# Side-chain substitutions in a minibinder against Rickettsia conorii phospholipase D

The target is phospholipase D from Rickettsia conorii, or possibly a single domain of it. Its site is formed by loops and helical segments, where lysines and arginines lie among polar and hydrophobic side chains.

Target sequence: QNPDYFTNLISQKSLALSALQIKHYNISELSRSKVSTCFTPPAGCTKFIANQIDKAEESIYMQAYGMSDALITTALINAQARGVKVRILLDRSNLKQKFSKLHELQRAKIDVDIDKVPGIAHNKVIIIDKKKVITGSFNFTAAADKRNAENVIIIEDQELAESYLQNWLNRKASN

Starting binder sequence: MDDLDLDELDDLSMDTGEAIERAEYALARSGGGAADAYRRRIRELEALLDRTQRAMDRKERENQ

Predicted complex (target, then binder):
């Protein structure tokens, strides 16, 4: 075999792998963040999330696919009443879903928009005070709390929260 | 469907909506027989969503 051919093939493969490695977490920085978790069942994650919203002082940026839970909705409305900036992006399915809280949030004058991504806006994310991220599998619904197997993670890390916030802003700008 | 409570019906309606959105995305990228298959699937899912929402209406009336 031609040695130059083999050497060139390895170099091209190395370049391709480098081009594919554009997103890396620093795992050691993440492990030093204050992290809390909540799992269902048993129920309790809705209350856990609502308590975090109750503590917000400056801003809440939220992305949701399923948004029908009354307790979280009330917490968001109360946060706005306290002067917290609340901005929400929902999947377009909320326009047709009977139990969606889209219209209740709009009636409360919360800044709620539809994410016009061609596919599905499937995030379940709450960013609080630009320093805390709540995410996981948990749609904001009664079923997620009472009968589904879900996970919720809360990460207090300003750099991570800024990354999630930038994504929220990108989604909003892309509409 | 009558044996599901309101929370279960809400969850089913969301799963159904998600399936519709996935099929719509695929349809937009399809032609010919594949597009016809996606159109049929969407009609089936829309019918399920309608039945689900009617069941929710019935359950709400029963709970009043």
């Amino acid at each position: 075999q031609n040695p130059d051919y083999f050497t060139n093939l390895i170099s091209q493969k190395s370049l391709a792998l480098s081009a594919l490695q554009i997103k890396h977490y620093n795992i050691s920085e993440l492990s030093r963040s204050k992290v809390s978790t909540c799992f269902t069942p048993p129920a309790g994650c809705t209350k856990f999330i609502a308590n975090q919203i109750d503590k917000a002082e400056e801003s809440i940026y939220m992305q949701a696919y399923g948004m029908s839970d009354a307790l979280i909705t009330t917490a968001l409305i109360n946060a706005q009443a306290r002067g917290v900036k609340v901005r929400i992006l929902l999947d377009r399915s909320n326009l047709k879903q009977k139990f969606s809280k889209l219209h209740e949030l709009q009636r409360a004058k919360i800044d709620v928009d539809i994410d016009k991504v061609p596919g599905i806006a499937h995030n379940k994310v709450i960013i609080i005070d630009k320093k805390k991220v709540i995410t996981g599998s948990f749609n904001f619904t009664a079923a997620a709390d009472k009968r589904n197997a879900e996970n919720v993670i809360i990460i207090e890390d300003q750099e991570l929260a800024e990354s999630y916030l930038q994504n929220w802003l990108n989604r909003k700008a892309s509409n | 469907m009558d044996d599901l409570d309101l929370d279960e019906l809400d969850d089913l309606s969301m799963d159904t909506g998600e399936a519709i959105e996935r099929a719509e995305y695929a349809l937009a990228r399809s032609g010919g027989g594949a597009a016809d298959a996606y159109r049929r699937r969407i009609r089936e899912l829309e019918a399920l969503l309608d039945r689900t929402q009617r069941a929710m209406d019935r359950k709400e009336r029963e709970n009043q």

The binder has 64 residues, and every position numbered 65 or higher below belongs to the target. The binder's first helix runs from target residues F99 and R147, past Y65, to R92 and I120, while its second helix meets K96, K98 and F99. All structures and binding outcomes described here come from computation, and none has been measured. Each variant is compared with the baseline, the best design up to that point.

## 1. E21H

E21H is expected to make little difference, so the starting design remains the baseline. The original glutamate, in the first helix, lies close to the like charge of target D91. Histidine replaces that repulsion with a hydrogen bond and still touches R92 and I120, but gives up a hydrogen bond to the S93 backbone. These effects may cancel.

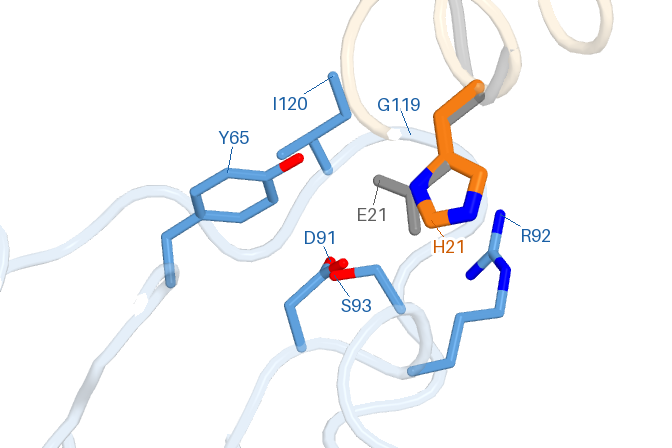
E21H is shown with the old side chain in gray, the new one in orange, and target residues including D91, R92, S93 and I120 in blue. Each close-up shows one of several predicted models, with close polar atoms joined by dashes; the description keeps to bonds found in a majority of the models.

## 2. D11E

D11E is expected to hurt and is not retained. The aspartate, early in the first helix, rests against target A143 and hydrogen-bonds to N148. Glutamate carries the same charge on a longer side chain, but this variant cannot be placed reliably on the target, so its contacts are unknown.

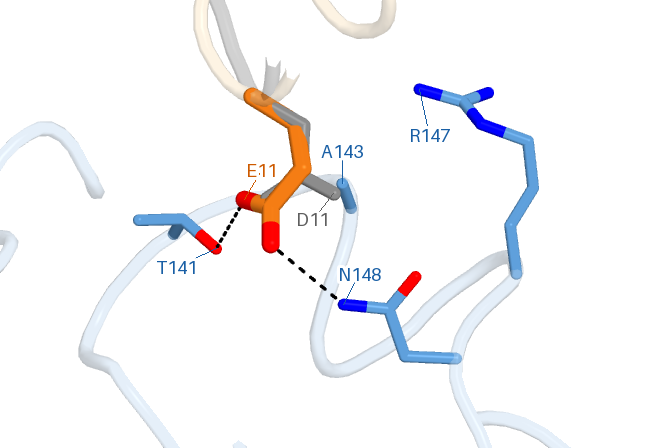
D11E is shown with target T141, A143, R147 and N148.

## 3. L6W

L6W is expected neither to help nor to hurt, and leucine stays. At the start of the first helix, both side chains lie against target F99. The larger ring apparently offers no net advantage, perhaps because binder D10 loses its own contact with F99.

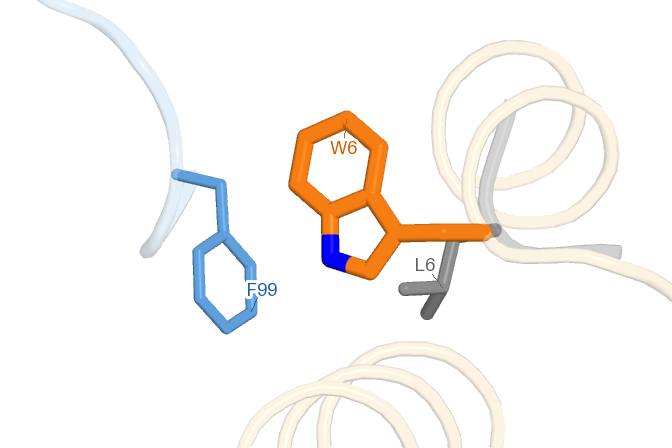
L6W is shown beside target F99.

## 4. D11Y

D11Y is expected to hurt greatly, and the baseline is unchanged. A bulky, neutral ring replaces the small acid that meets target A143 and N148. Tyrosine may not fit there, although no trustworthy binding arrangement emerges to confirm this.

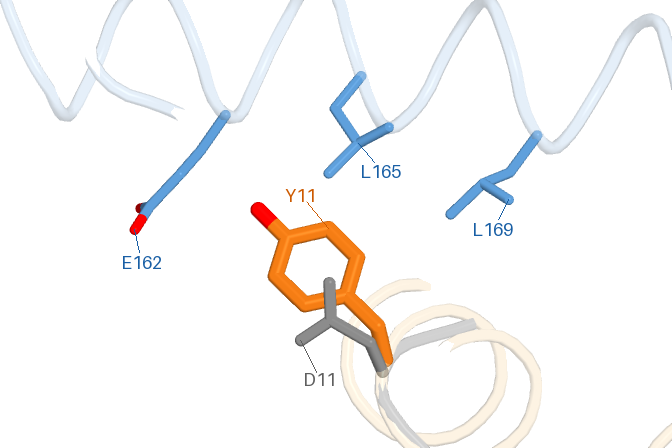
D11Y is shown with the old binder laid onto the new pose, alongside target E162, L165 and L169.

## 5. G17F

G17F is expected to help greatly, and this variant becomes the baseline. Glycine, midway along the first helix, only grazes target Y65 and Q97. Phenylalanine lies against S93, K96 and Q97, probably filling space that glycine leaves empty. Even polar residues such as these offer carbon surfaces for a ring to cover. Nearby, binder E21 gains a salt bridge with target R92, while backbone hydrogen bonds from binder S13 to Q97 and from E21 to S93 are lost.

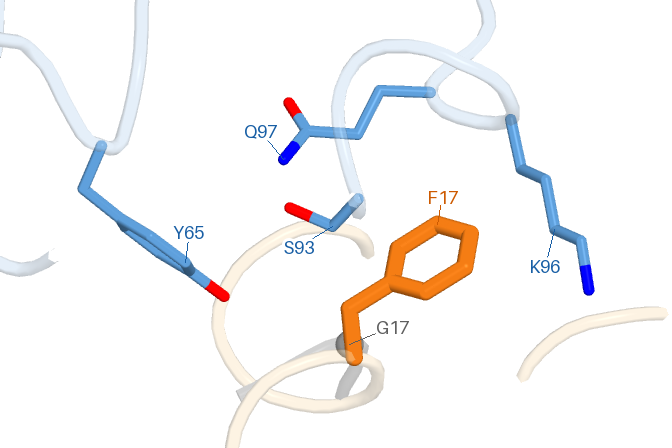
G17F is shown among target Y65, S93, K96 and Q97.

## 6. D11E

With F17 present in the binder, D11E is expected to have little effect and is not adopted. Glutamate preserves the contact with target A143 and the hydrogen bond to N148. The contrast with variant 2 suggests that a better anchored helix can tolerate the extra length.

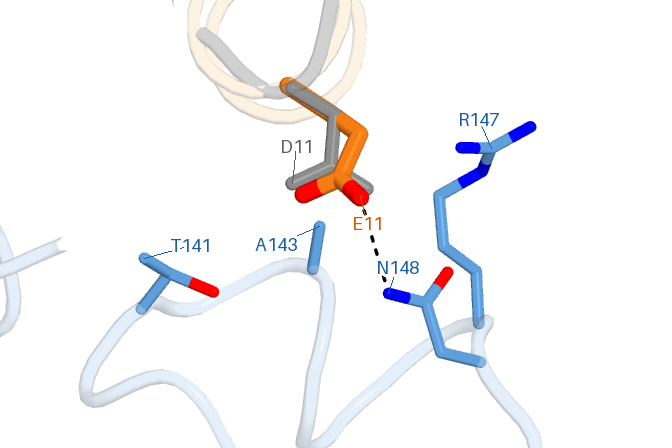
D11E is shown near target T141, A143, R147 and N148.

## 7. E21H

On the baseline containing F17, E21H is expected to help and is carried forward. Histidine gives up the glutamate's salt bridge with target R92 and fits against R92, S93 and I120. Binder E24 now pairs with R92, and binder Y25 gains contact with P118. This rearrangement may explain the benefit, which the same substitution does not bring to the starting design.

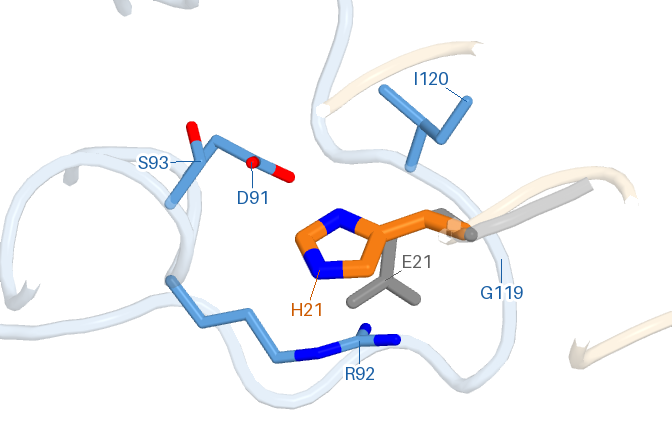
E21H is shown with target D91, R92, S93, G119 and I120.

## 8. F17E

F17E is expected to hurt severely, so phenylalanine remains. The substitution removes the ring that covers target S93, K96 and Q97, and the binder no longer has a dependable modelled position. A plausible reason is that a carboxylate is costly to shield from water and replaces little of the hydrophobic surface.

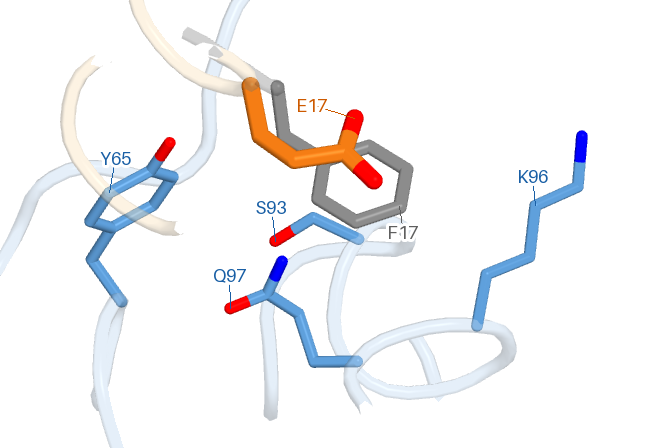
F17E is shown with target Y65, S93, K96 and Q97.

## 9. M14L

M14L is expected to help, and it joins G17F and E21H in the baseline. This first-helix position keeps its backbone hydrogen bond with target Y65 and its contact with G66. Leucine leaves T141 and instead presses against Y65 and Q97, while binder S13 recovers its backbone hydrogen bond to Q97. The branched side chain seems to suit these loops better than the longer, more flexible methionine.

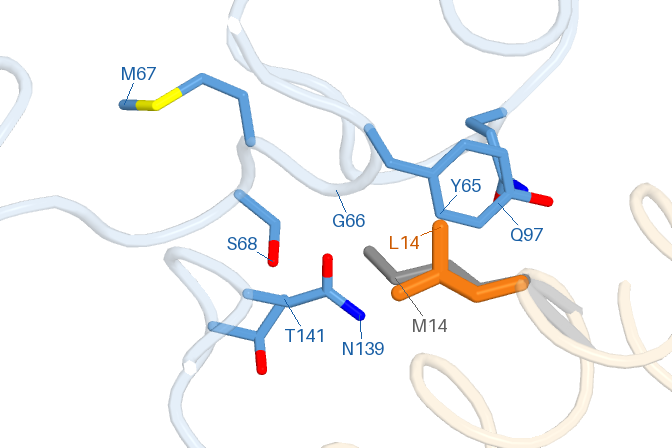
M14L is shown among target residues including Y65, G66, Q97 and T141.

## 10. D10E

Lengthening a first-helix acid through D10E is expected to hurt, and the variant is set aside. The hydrogen bond to target S68 survives, but the side chain moves from F99 to T141. Binder D7 also shifts from A142 to A143, which binder D11 no longer touches. The extra methylene may disturb the fit of this whole stretch.

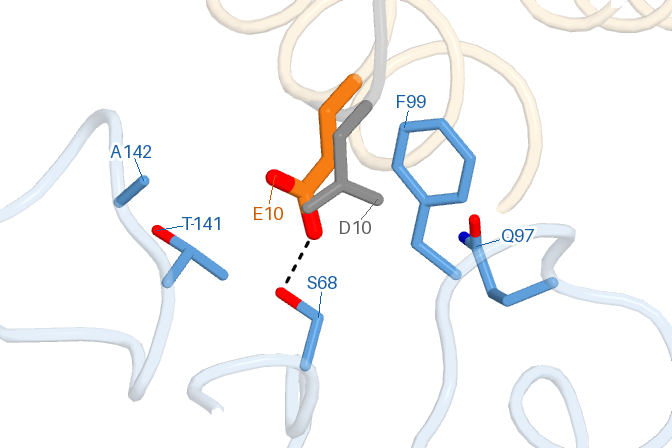
D10E is shown with target S68, Q97, F99, T141 and A142.

## 11. F17Y

F17Y is expected to hurt and is not kept. Tyrosine retains the contacts with target S93, K96 and Q97 and adds a hydrogen bond to the K96 backbone. However, binder Q53 loses its own bond to that backbone, and binder H21 and E24 lose their interactions with R92. Accommodating the hydroxyl appears to cost more than the new bond returns.

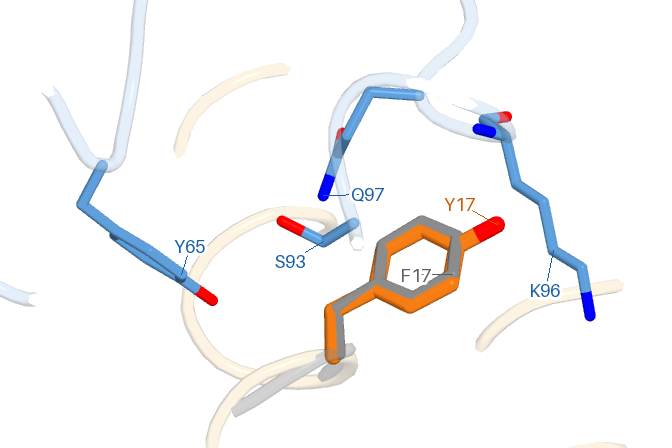
F17Y is shown beside target Y65, S93, K96 and Q97.

## 12. E8R

The charge reversal E8R is expected to hurt, leaving the baseline as it is. Both side chains reach from early in the first helix to target R147, but arginine brings a positive charge close to another. Repulsion is the likely cause, although binder S13 also loses its hydrogen bonding to Q97.

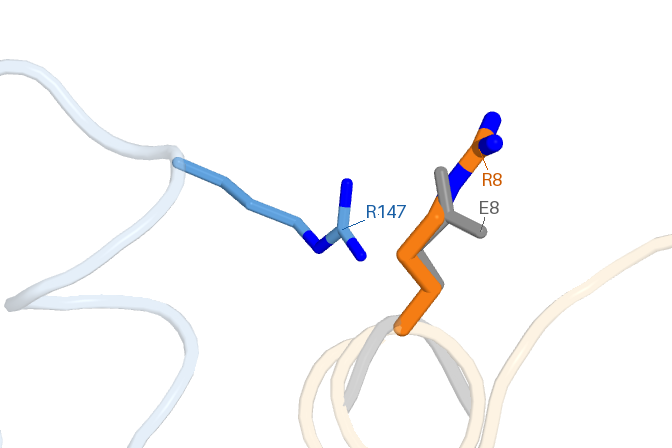
E8R is shown next to target R147.

## 13. D57Q

In the second helix, D57Q is expected to hurt, so aspartate is retained. Glutamine still touches target K98, but a neutral hydrogen bond replaces the salt bridge, which suggests that the charge matters. The loss of the links from binder S13 to Q97 and from binder E24 to R92 may contribute.

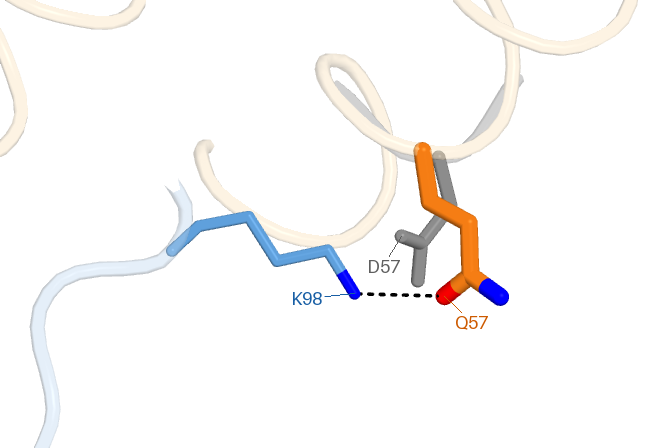
D57Q is shown next to target K98.

## 14. F17L

F17L is expected to leave binding about the same, and the baseline keeps phenylalanine. Leucine reaches the same target residues, S93, K96 and Q97. Taken with the glycine, glutamate and tyrosine results, this implies that the position needs nonpolar bulk, which does not have to be aromatic.

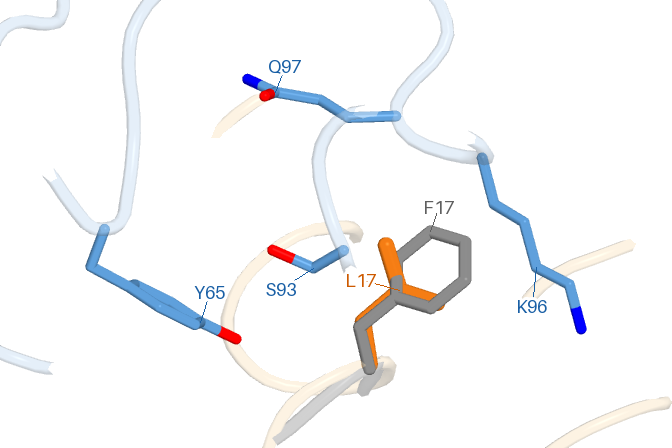
F17L is shown among target Y65, S93, K96 and Q97.

## 15. H21E

The reversion H21E is expected to be roughly neutral, and histidine stays. Glutamate keeps contact with target R92 and I120 and again approaches the negative D91, perhaps offset by its hydrogen bond to the S93 backbone. Histidine's predicted advantage thus seems to depend on its neighbours, appearing in variant 7 but not here, where the binder also carries L14.

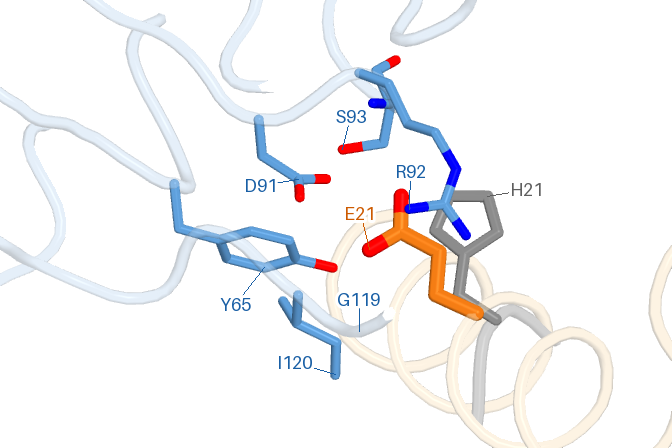
H21E is shown with target residues including D91, R92, S93 and I120.

## 16. D11Q

D11Q is expected to hurt slightly and is not taken forward. Like aspartate, glutamine touches target A143 and hydrogen-bonds to N148. The small penalty may reflect the removal of negative charge near target K146 and R147, or losses elsewhere, including the contact between binder L14 and Q97.

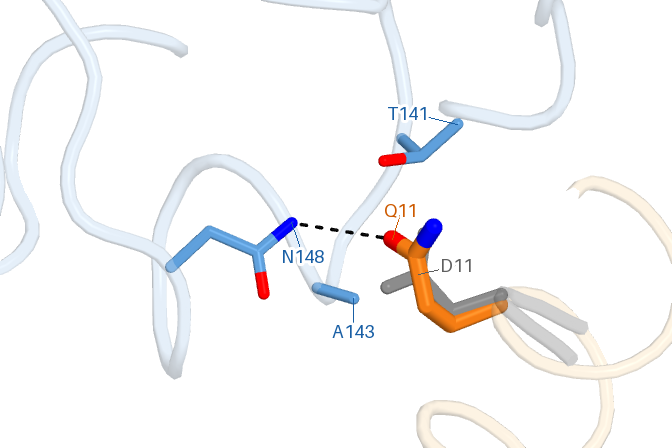
D11Q is shown with target T141, A143 and N148.

## 17. R22L

R22L is expected to hurt greatly, and arginine is kept. Both residues touch target I120 from late in the first helix, so the direct contacts do not explain so large an effect. Binder E18, one turn away, loses its hydrogen bond to target H122, and binder S13 its bonding to Q97. Arginine might help to hold E18 in place, but this is conjecture.

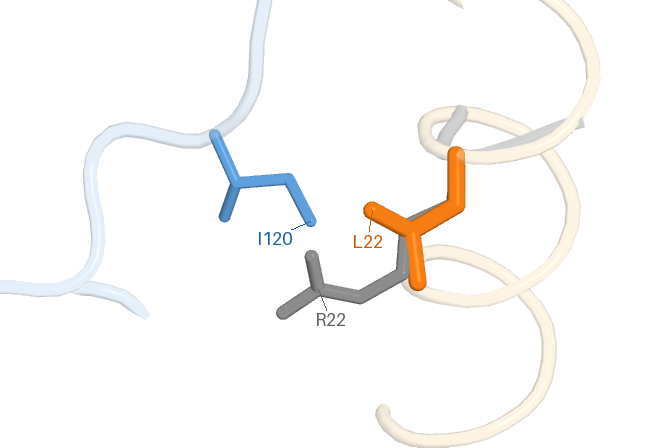
R22L is shown beside target I120.

## 18. L14N

L14N is expected to hurt, so the baseline retains leucine. Asparagine keeps the backbone hydrogen bond with target Y65 and forms another with Q97, but loses leucine's close fit against Y65, G66 and Q97. New hydrogen bonds here and elsewhere apparently fail to make up for the lost nonpolar contact.

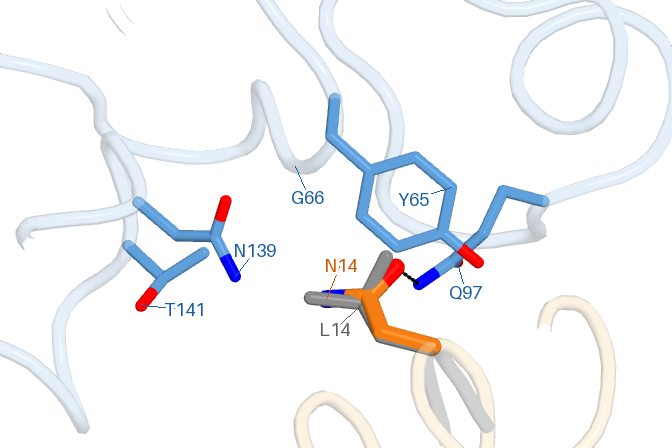
L14N is shown among target Y65, G66, Q97, N139 and T141.

## 19. Q53W

The second-helix substitution Q53W is expected to hurt and is not adopted. Tryptophan lies against target K96 and K98 but forfeits glutamine's hydrogen bond to the K96 backbone. Binder H21, E24 and Y25 also lose contacts with S93, R92 and P118, respectively, suggesting that the large ring shifts the neighbouring helix.

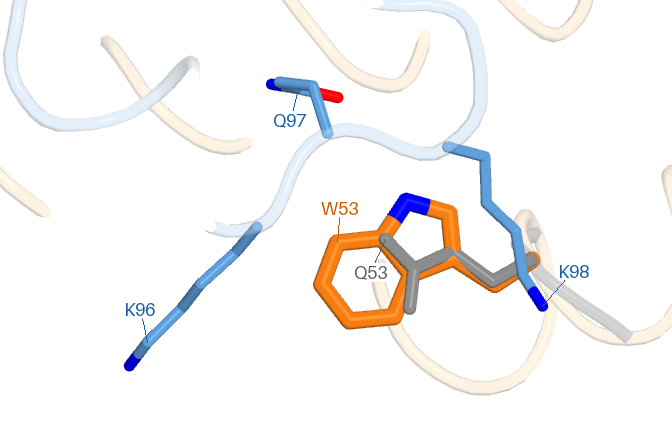
Q53W is shown with target K96, Q97 and K98.

## The final design and what the target favors

The best design is variant 9, which combines G17F, E21H and M14L. It is predicted to bind far better than the starting design, and its interface is modelled with confidence.

Final binder sequence: MDDLDLDELDDLSLDTFEAIHRAEYALARSGGGAADAYRRRIRELEALLDRTQRAMDRKERENQ

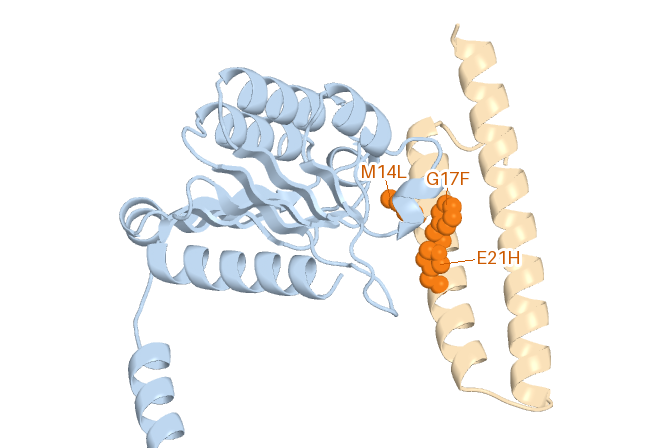
The final complex is shown with the target in pale blue, the binder in pale orange, and the side chains that differ from the start as orange spheres.

The predictions favor a nonpolar centre on the binder's first helix. Position 17 brings the largest gain and suits phenylalanine or leucine against target S93, K96 and Q97, whereas glycine, glutamate and tyrosine fare worse. Position 14 favors leucine over methionine or asparagine against Y65, G66 and Q97. At position 21, histidine matches or betters glutamate, depending on the surrounding sequence.

Around this centre, the predictions favor keeping the binder's polar residues: the short acids D10 and D11 facing target S68 and N148, E8 beside R147, D57 paired with K98, Q53 bonded to the K96 backbone, and especially R22 beside I120. They disfavor a positive charge next to target R147, bulky rings at binder positions 11 and 53, leucine at position 22, and added hydrogen bonds that come at the expense of the existing fit.